The target was a putative gamma-glutamylcyclotransferase from Prolixibacteraceae.

Target sequence: MADPWLFSYGTLSEPEYIQRLLKRLPAYKPGSLEGYGLYQHPGNGYLFVKPQLGSRVEGQLFRVSWRELELIDCWEDVPLYQRELLRIQTGPGQWVEAFVYTQKASNGVPATSENLKRRQEILNDLDSFLESMRRGGFFK

Starting nanobody, numbered sequentially along its chain: QLQLVESGGGLVQAGGSMRLSCAASRNFFFKEMGWHRQAPGKQRELVAKIENERTDYADSVKGRFTISRDNTKNTVYLQMNSLKVEDTAVYYCAARGVKYPEDYWGQGTQVTVSS

The two are predicted to dock like this:
Amino acid sequence: MADPWLFSYGTLSEPEYIQRLLKRLPAYKPGSLEGYGLYQHPGNGYLFVKPQLGSRVEGQLFRVSWRELELIDCWEDVPLYQRELLRIQTGPGQWVEAFVYTQKASNGVPATSENLKRRQEILNDLDSFLESMRRGGFFK
Amino acid sequence: QLQLVESGGGLVQAGGSMRLSCAASRNFFFKEMGWHRQAPGKQRELVAKIENERTDYADSVKGRFTISRDNTKNTVYLQMNSLKVEDTAVYYCAARGVKYPEDYWGQGTQVTVSS
Repeated sequence: MADPWLFSYGTLSEPEYIQRLLKRLPAYKPGSLEGYGLYQHPGNGYLFVKPQLGSRVEGQLFRVSWRELELIDCWEDVPLYQRELLRIQTGPGQWVEAFVYTQKASNGVPATSENLKRRQEILNDLDSFLESMRRGGFFK
Repeated sequence: QLQLVESGGGLVQAGGSMRLSCAASRNFFFKEMGWHRQAPGKQRELVAKIENERTDYADSVKGRFTISRDNTKNTVYLQMNSLKVEDTAVYYCAARGVKYPEDYWGQGTQVTVSS
């Protein structure tokens, strides 16, 4: 069974951050998700997507392992976010299926020039997350 | 559905000890977990919180209460020693994920300290 594609549009779309999470940089390429809009949680600045006709979301496709996807589920607050298999456009007439984390019930604000949380805050969140997963036995 | 479930409350004499537990109903990473309490007629107040190894306590409980966390069981504990009548309250577990902005709350467990 082939390794899945992950489509990321927020923190993990940056190679530095996904590399920090997975301790490697997966193969990656750009892609876009049609029919979805990009939104920002007002309290913490993290992003999510939900269906929106006429919109599209730019992001990155990463070739991850199934084990890595389990870790990413934890980082993405599954099941409060849903992991869905959706089609991502990679070029004219070219599509791949990829997993996407969505949050249909949230009422965030449309993302603009989001100034995501500062880089250091994101790195701290990733490091705290990884330490908690280590203490919980995830990496055994 | 993700739920937080408290246990360990009840009746205890002043000067005694009690340990509260709170577990999530499914495997979920919480960035922060903690305990709040609400005495009759008062507003809910923070008692203790923990994020990784960092802990924070209300002044009224420092030195008497200890919060700890077992990530293998996704459980947070509150060890309460040297209990006083003024510690009588409903104790609520609270937790927060990385990306979801709102706290999750348990239903609460009653702690009653008799003199």

All structures and changes in binding described here were predicted by computation, not measured.

The first step combined F28→I in the nanobody's CDR1 with Y104→L in CDR3. The pair was predicted to improve binding and gave the new working design. F28 had covered target residues D77, V78, P79 and L80, whereas the smaller isoleucine reached only the last two. L104 kept the tyrosine's contact with target L80, and binder L2 now joined it, while binder N71 lost its packing against target R135. Aliphatic side chains gathering around the target leucine may have helped, but neither mutation was tested alone.

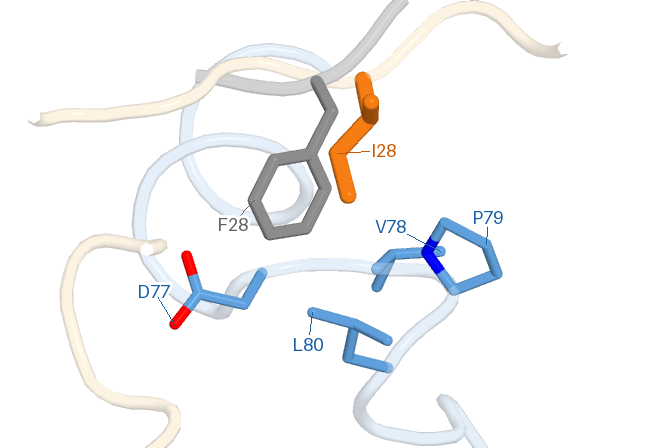
F28→I beside target D77 to L80, with the old side chain in gray, the new one in orange and target residues in blue. The close-ups each come from a single predicted structure, whose polar contacts are dashed; the text goes by what most predictions agree on, which may be fewer bonds.

The second step, V98→F in CDR3, was predicted to be helpful and was kept. Like valine, phenylalanine lay against target W75 and made a backbone hydrogen bond to target D77, but it also reached target F129, which binder F29 ceased to touch. The gain belonged to this single mutation, probably because the larger side chain bridged two aromatic residues of the target.

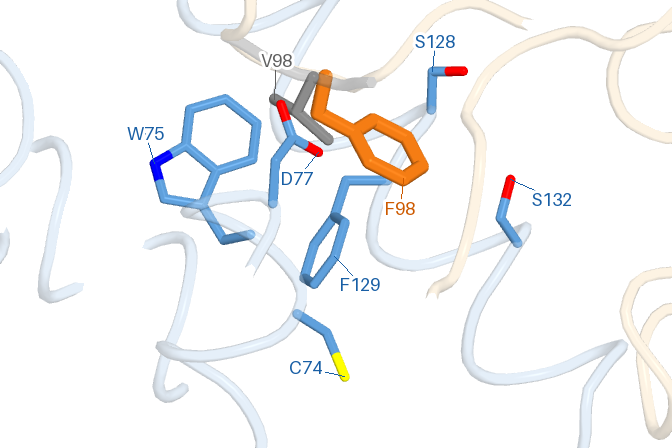
V98→F among target W75, D77, S128 and F129.

Next came I28→L, F29→M and F98→R, which together improved predicted binding and entered the working design. L28 touched target D77 and L80 instead of P79 and L80, and M29 preserved the contacts with target S132 and M133. R98 still spanned target W75 and F129 and added a hydrogen bond to target S132. Arginine can lie against aromatic rings, which may explain why it was accommodated, although its own contribution was unknown.

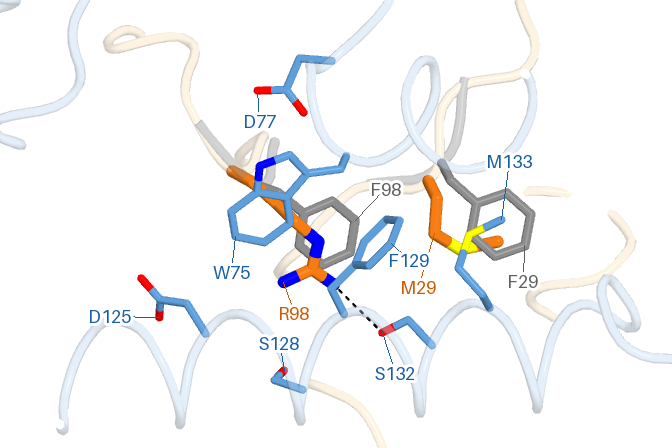
F98→R and F29→M near target W75, F129, S132 and M133.

The fourth step made L28→F, R98→F and D103→S. This set was also predicted to improve binding and was carried forward. The restored F28 again covered target D77 through L80. F98 gave up the hydrogen bond to target S132 but rested against target S128 as well as W75 and F129. Binder residue 103 had no lasting contact with the target before or after, so contacts could not explain any effect it had. Broader packing by the two rings was a plausible source of the gain.

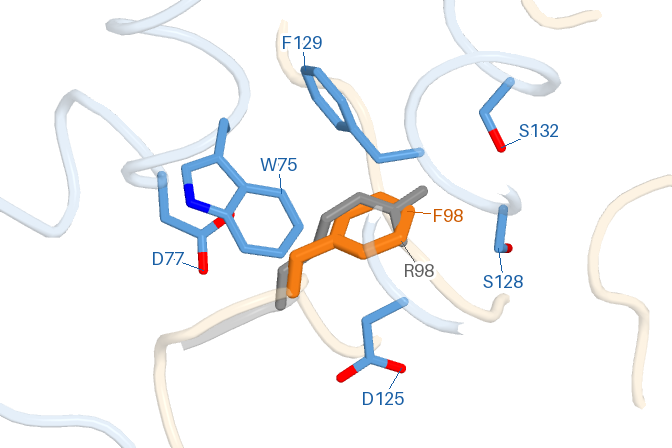
R98→F with target W75, S128, F129 and S132.

In the fifth step, F28→L with L104→N was predicted to impair binding severely, and the working design was left unchanged. The variant could not be placed reliably on the target, so its contacts were unknown. Leucine at 28 had been part of the successful third step, which cast some suspicion on the polar asparagine, although L104 had only grazed target L80. Weakening the nonpolar cover of that leucine at two positions may have been too much.

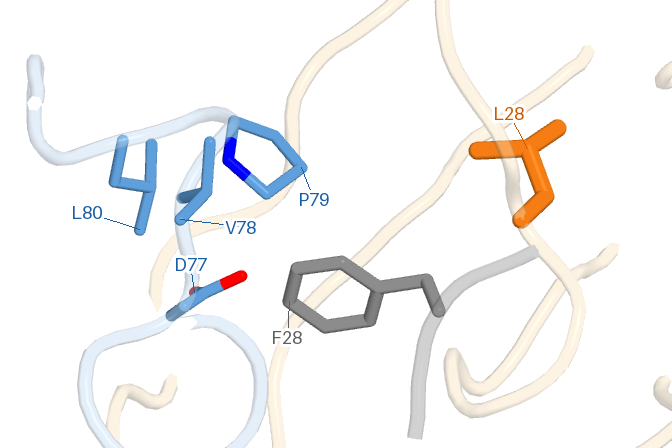
F28→L beside target D77, V78, P79 and L80.

The sixth step paired R26→I with F28→M and was predicted to be very harmful, so it was discarded. R26 had leaned on target P79, within the stretch covered by F28. No dependable complex emerged, but a flexible methionine and a shorter residue at 26 may have fitted that surface poorly.

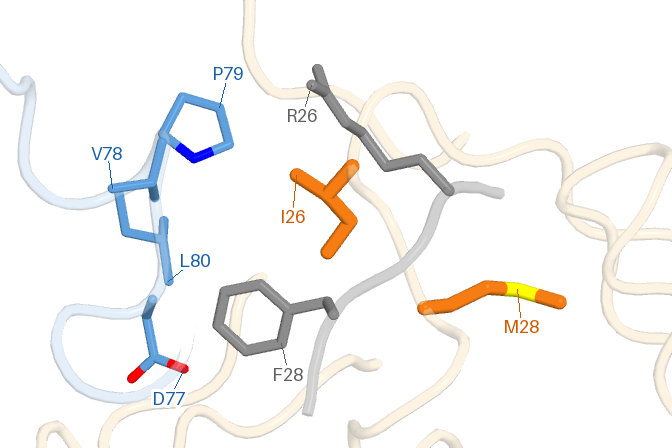
F28→M and R26→I along target D77 to L80.

N52→Q in CDR2 and K99→Y in CDR3 followed, and were rejected after a large loss in predicted binding. N52 had hydrogen-bonded to both the backbone and side chains of target S128 and S132. K99 had formed a salt bridge with target E76 while lying among target Y46, W75 and Y81. The new arrangement was uncertain, but glutamine's extra length could have misplaced the amide, and tyrosine offered no positive charge.

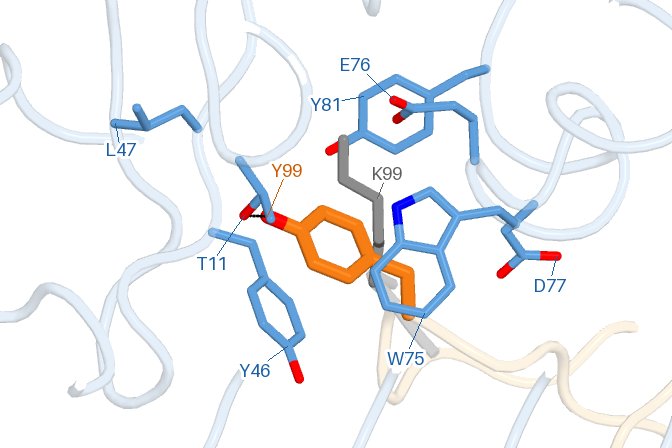
K99→Y among target Y46, W75, E76 and Y81.

The eighth step, F98→Y with Y100→R, was predicted to impair binding, though less drastically, and was not kept. Y98 gained hydrogen bonds to target S128, F129 and S132. R100 touched only target L80, whereas Y100 had also packed against target D77, Y81 and Q103. Both positions lost their backbone hydrogen bonds to target D77, and binder F28 lost contact with target V78 and P79. The added polar contacts apparently did not compensate for the looser hold on this loop.

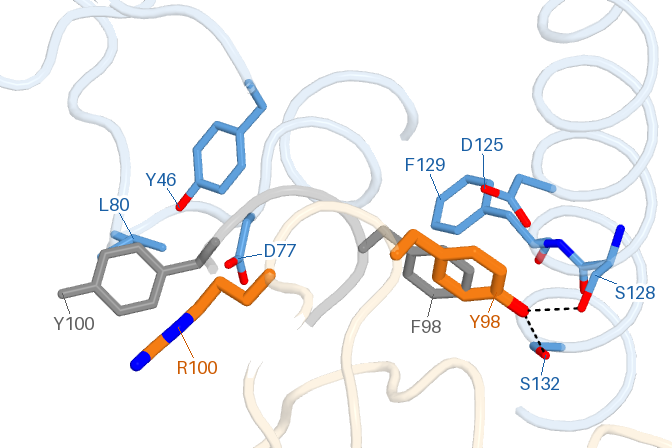
F98→Y and Y100→R with target D77, L80, S128, F129 and S132.

The ninth step introduced R26→W, K99→H and Y100→N. Predicted binding fell sharply, and the set was dropped. W26 still touched target P79, although binder F28 no longer did. H99 kept the backbone hydrogen bonds and aromatic neighbors of the lysine but lost the salt bridge to target E76, and N100 packed against target L80 alone. Backbone bonding thus seemed insufficient without the charge and the broad ring, though their separate effects were unresolved.

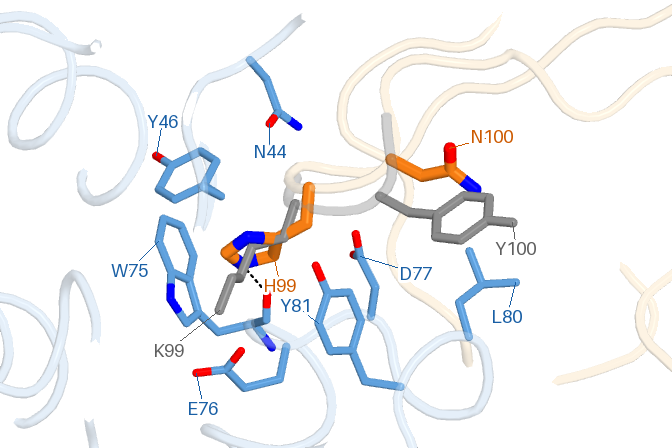
K99→H and Y100→N near target Y46, E76, D77, L80 and Y81.

E51→N, G97→H and P101→S made up the tenth step, which was predicted to be strongly harmful and was set aside. Binder residue 51 lost its hydrogen bond to target S128, and residue 101 left target H41. H97 found new contacts with target C74 and W75, and binder N52 and F98 gained backbone hydrogen bonds. However, binder L2 and F28 both lost target L80. A bulky side chain in place of glycine may have shifted the nanobody away from that patch.

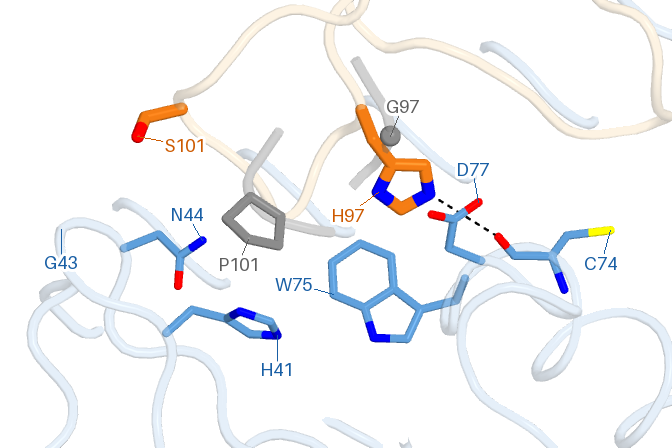
G97→H and P101→S with target H41, G43, N44, C74 and W75.

In the eleventh step, K31→Y, N52→F and F98→P greatly impaired predicted binding and were not adopted. The complex could not be modelled with confidence. Chemically, the mutations removed the charge that had paired with target D125, the amide that had bonded to target S128 and S132, and the ring between target W75 and F129. Any of these losses could have mattered.

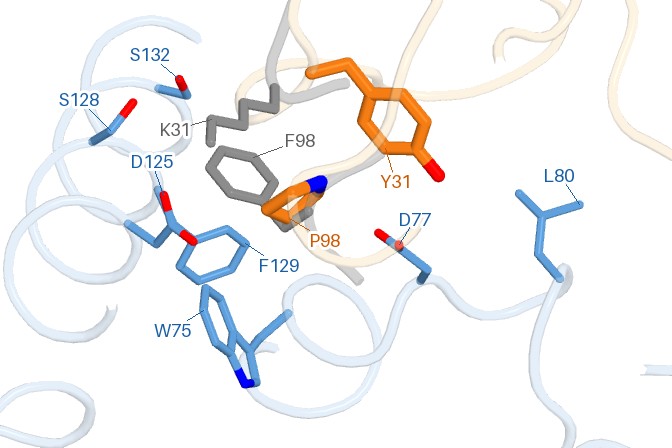
F98→P and K31→Y, superimposed on the working design's pose, near target W75, D77, D125 and F129.

The twelfth step tried F98→P with F28→H and N52→G. It too was predicted to be very harmful and was abandoned, with no trustworthy structure to inspect. Histidine was a more polar partner for target V78 to L80, and glycine had no side chain to offer the target serines. Proline, shared with the previous step, restricts the backbone and lacks an amide hydrogen, so it may have disturbed CDR3 beside target D77.

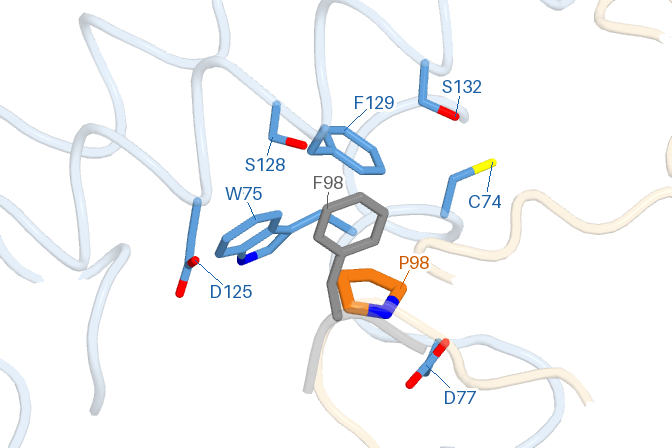
F98→P among target W75, D77, S128 and F129.

The thirteenth step combined F28→Y, F98→V and P101→E, and a steep drop in predicted binding ruled it out. Its position on the target was unresolved. Valine reversed the helpful mutation of the second step, while tyrosine added a hydroxyl near a largely nonpolar patch and glutamate replaced the rigid proline that had met target H41.

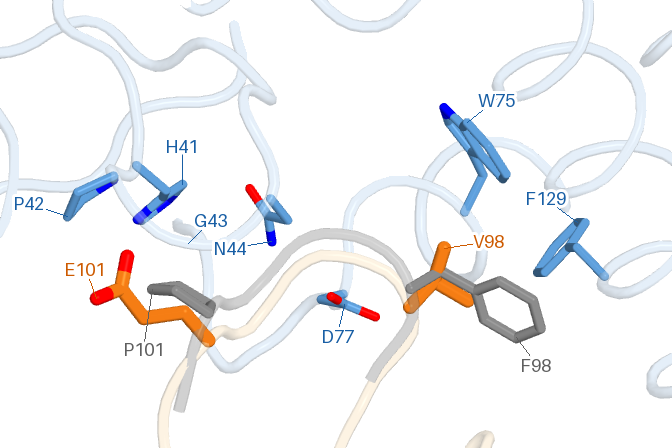
F98→V and P101→E near target H41, G43, W75 and F129.

The fourteenth step joined F98→V and P101→E to M29→F. This combination was also predicted to impair binding greatly and was discarded, but its contacts could be examined. V98 kept target W75 and lost S128 and F129, the latter being taken up by binder F29. E101 touched target H41, P42 and G43, hydrogen-bonding to the G43 backbone. Meanwhile, binder N52 lost its bond to the target S132 backbone, and binder K99 lost target W75. The result was consistent with a need for bulk at 98, without isolating it.

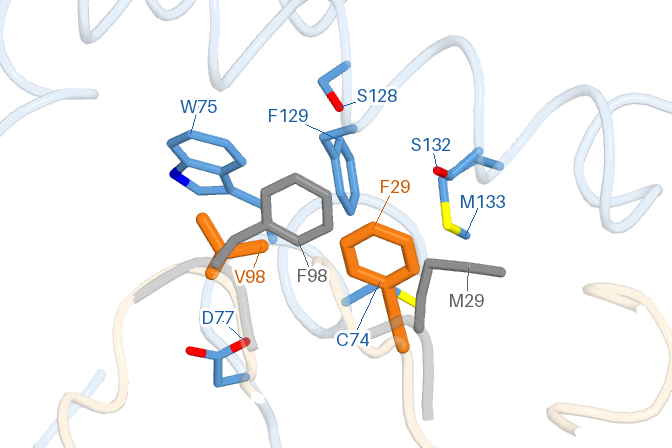
F98→V and M29→F with target W75, F129, S132 and M133.

N52→S with K99→V, the fifteenth step, was predicted to be highly damaging and was rejected. No reliable binding mode was found. Serine may have been too short to bridge target S128 and S132, and valine had neither the length nor the charge to pair with target E76. As in the seventh step, the two positions changed together and their effects could not be separated.

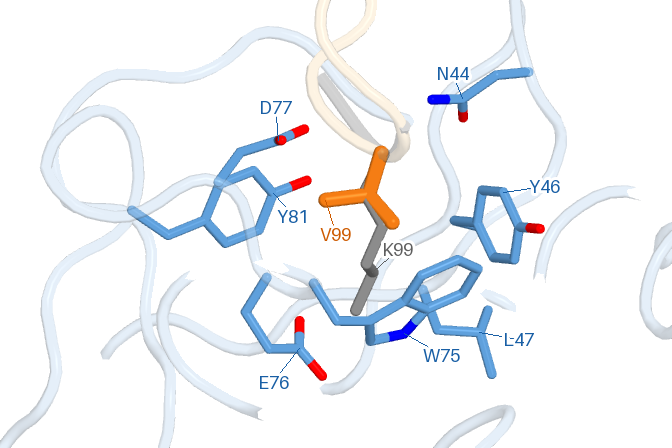
K99→V among target Y46, W75, E76 and Y81.

The sixteenth step made R26→V, F30→Y and G97→N, which were predicted to weaken binding greatly and were not retained. R26 had rested on target P79, but F30 and G97 had only brushed target S132 and D77, respectively. These modest contacts did not explain so large a loss, and the variant's placement was uncertain. Loop shape may have depended on the glycine, whose replacement had also accompanied the loss in the tenth step.

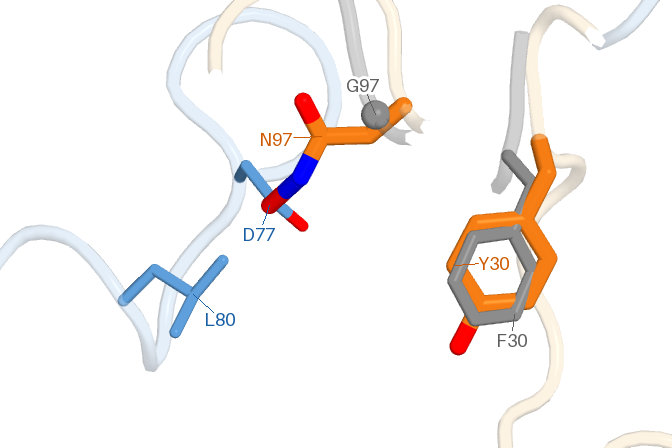
G97→N and F30→Y with target D77 and L80.

The best design was therefore the one from the fourth step. It differed from the start by F29→M, V98→F, D103→S and Y104→L, had a confidently modelled interface, and was predicted to bind far better.

Final sequence: QLQLVESGGGLVQAGGSMRLSCAASRNFMFKEMGWHRQAPGKQRELVAKIENERTDYADSVKGRFTISRDNTKNTVYLQMNSLKVEDTAVYYCAARGFKYPESLWGQGTQVTVSS

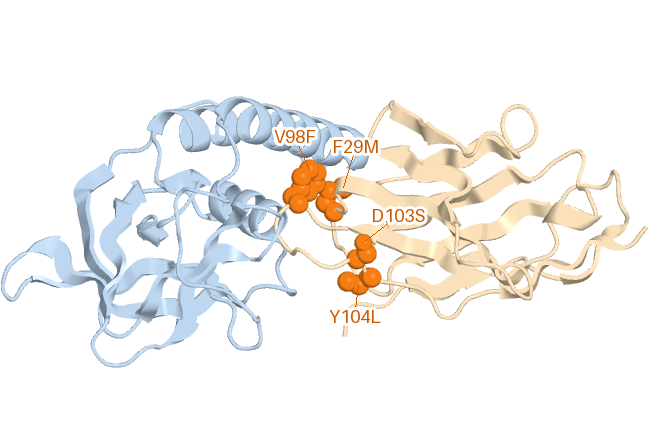
The final complex, with the target in pale blue, the nanobody in pale orange and side chains that differ from the start as orange spheres.

The predictions favored a binder whose residues 98 to 100 held target D77 through backbone hydrogen bonds. The clearest preference was for a large side chain at 98, phenylalanine in the best design, spanning target W75 and F129. Evidence from combined mutations also favored lysine at 99 for target E76, tyrosine at 100 against target L80 and Y81, and nonpolar residues at 28 and 104 around target L80. Along the target helix, the favored design placed asparagine at 52 by target S128 and S132, methionine at 29 by target M133, and lysine at 31 opposite target D125. The predictions disfavored combinations that removed the charge at 99, replaced N52, G97 or P101, put proline or valine at 98, or gained hydrogen bonds at the expense of packing on the target's D77 to L80 loop.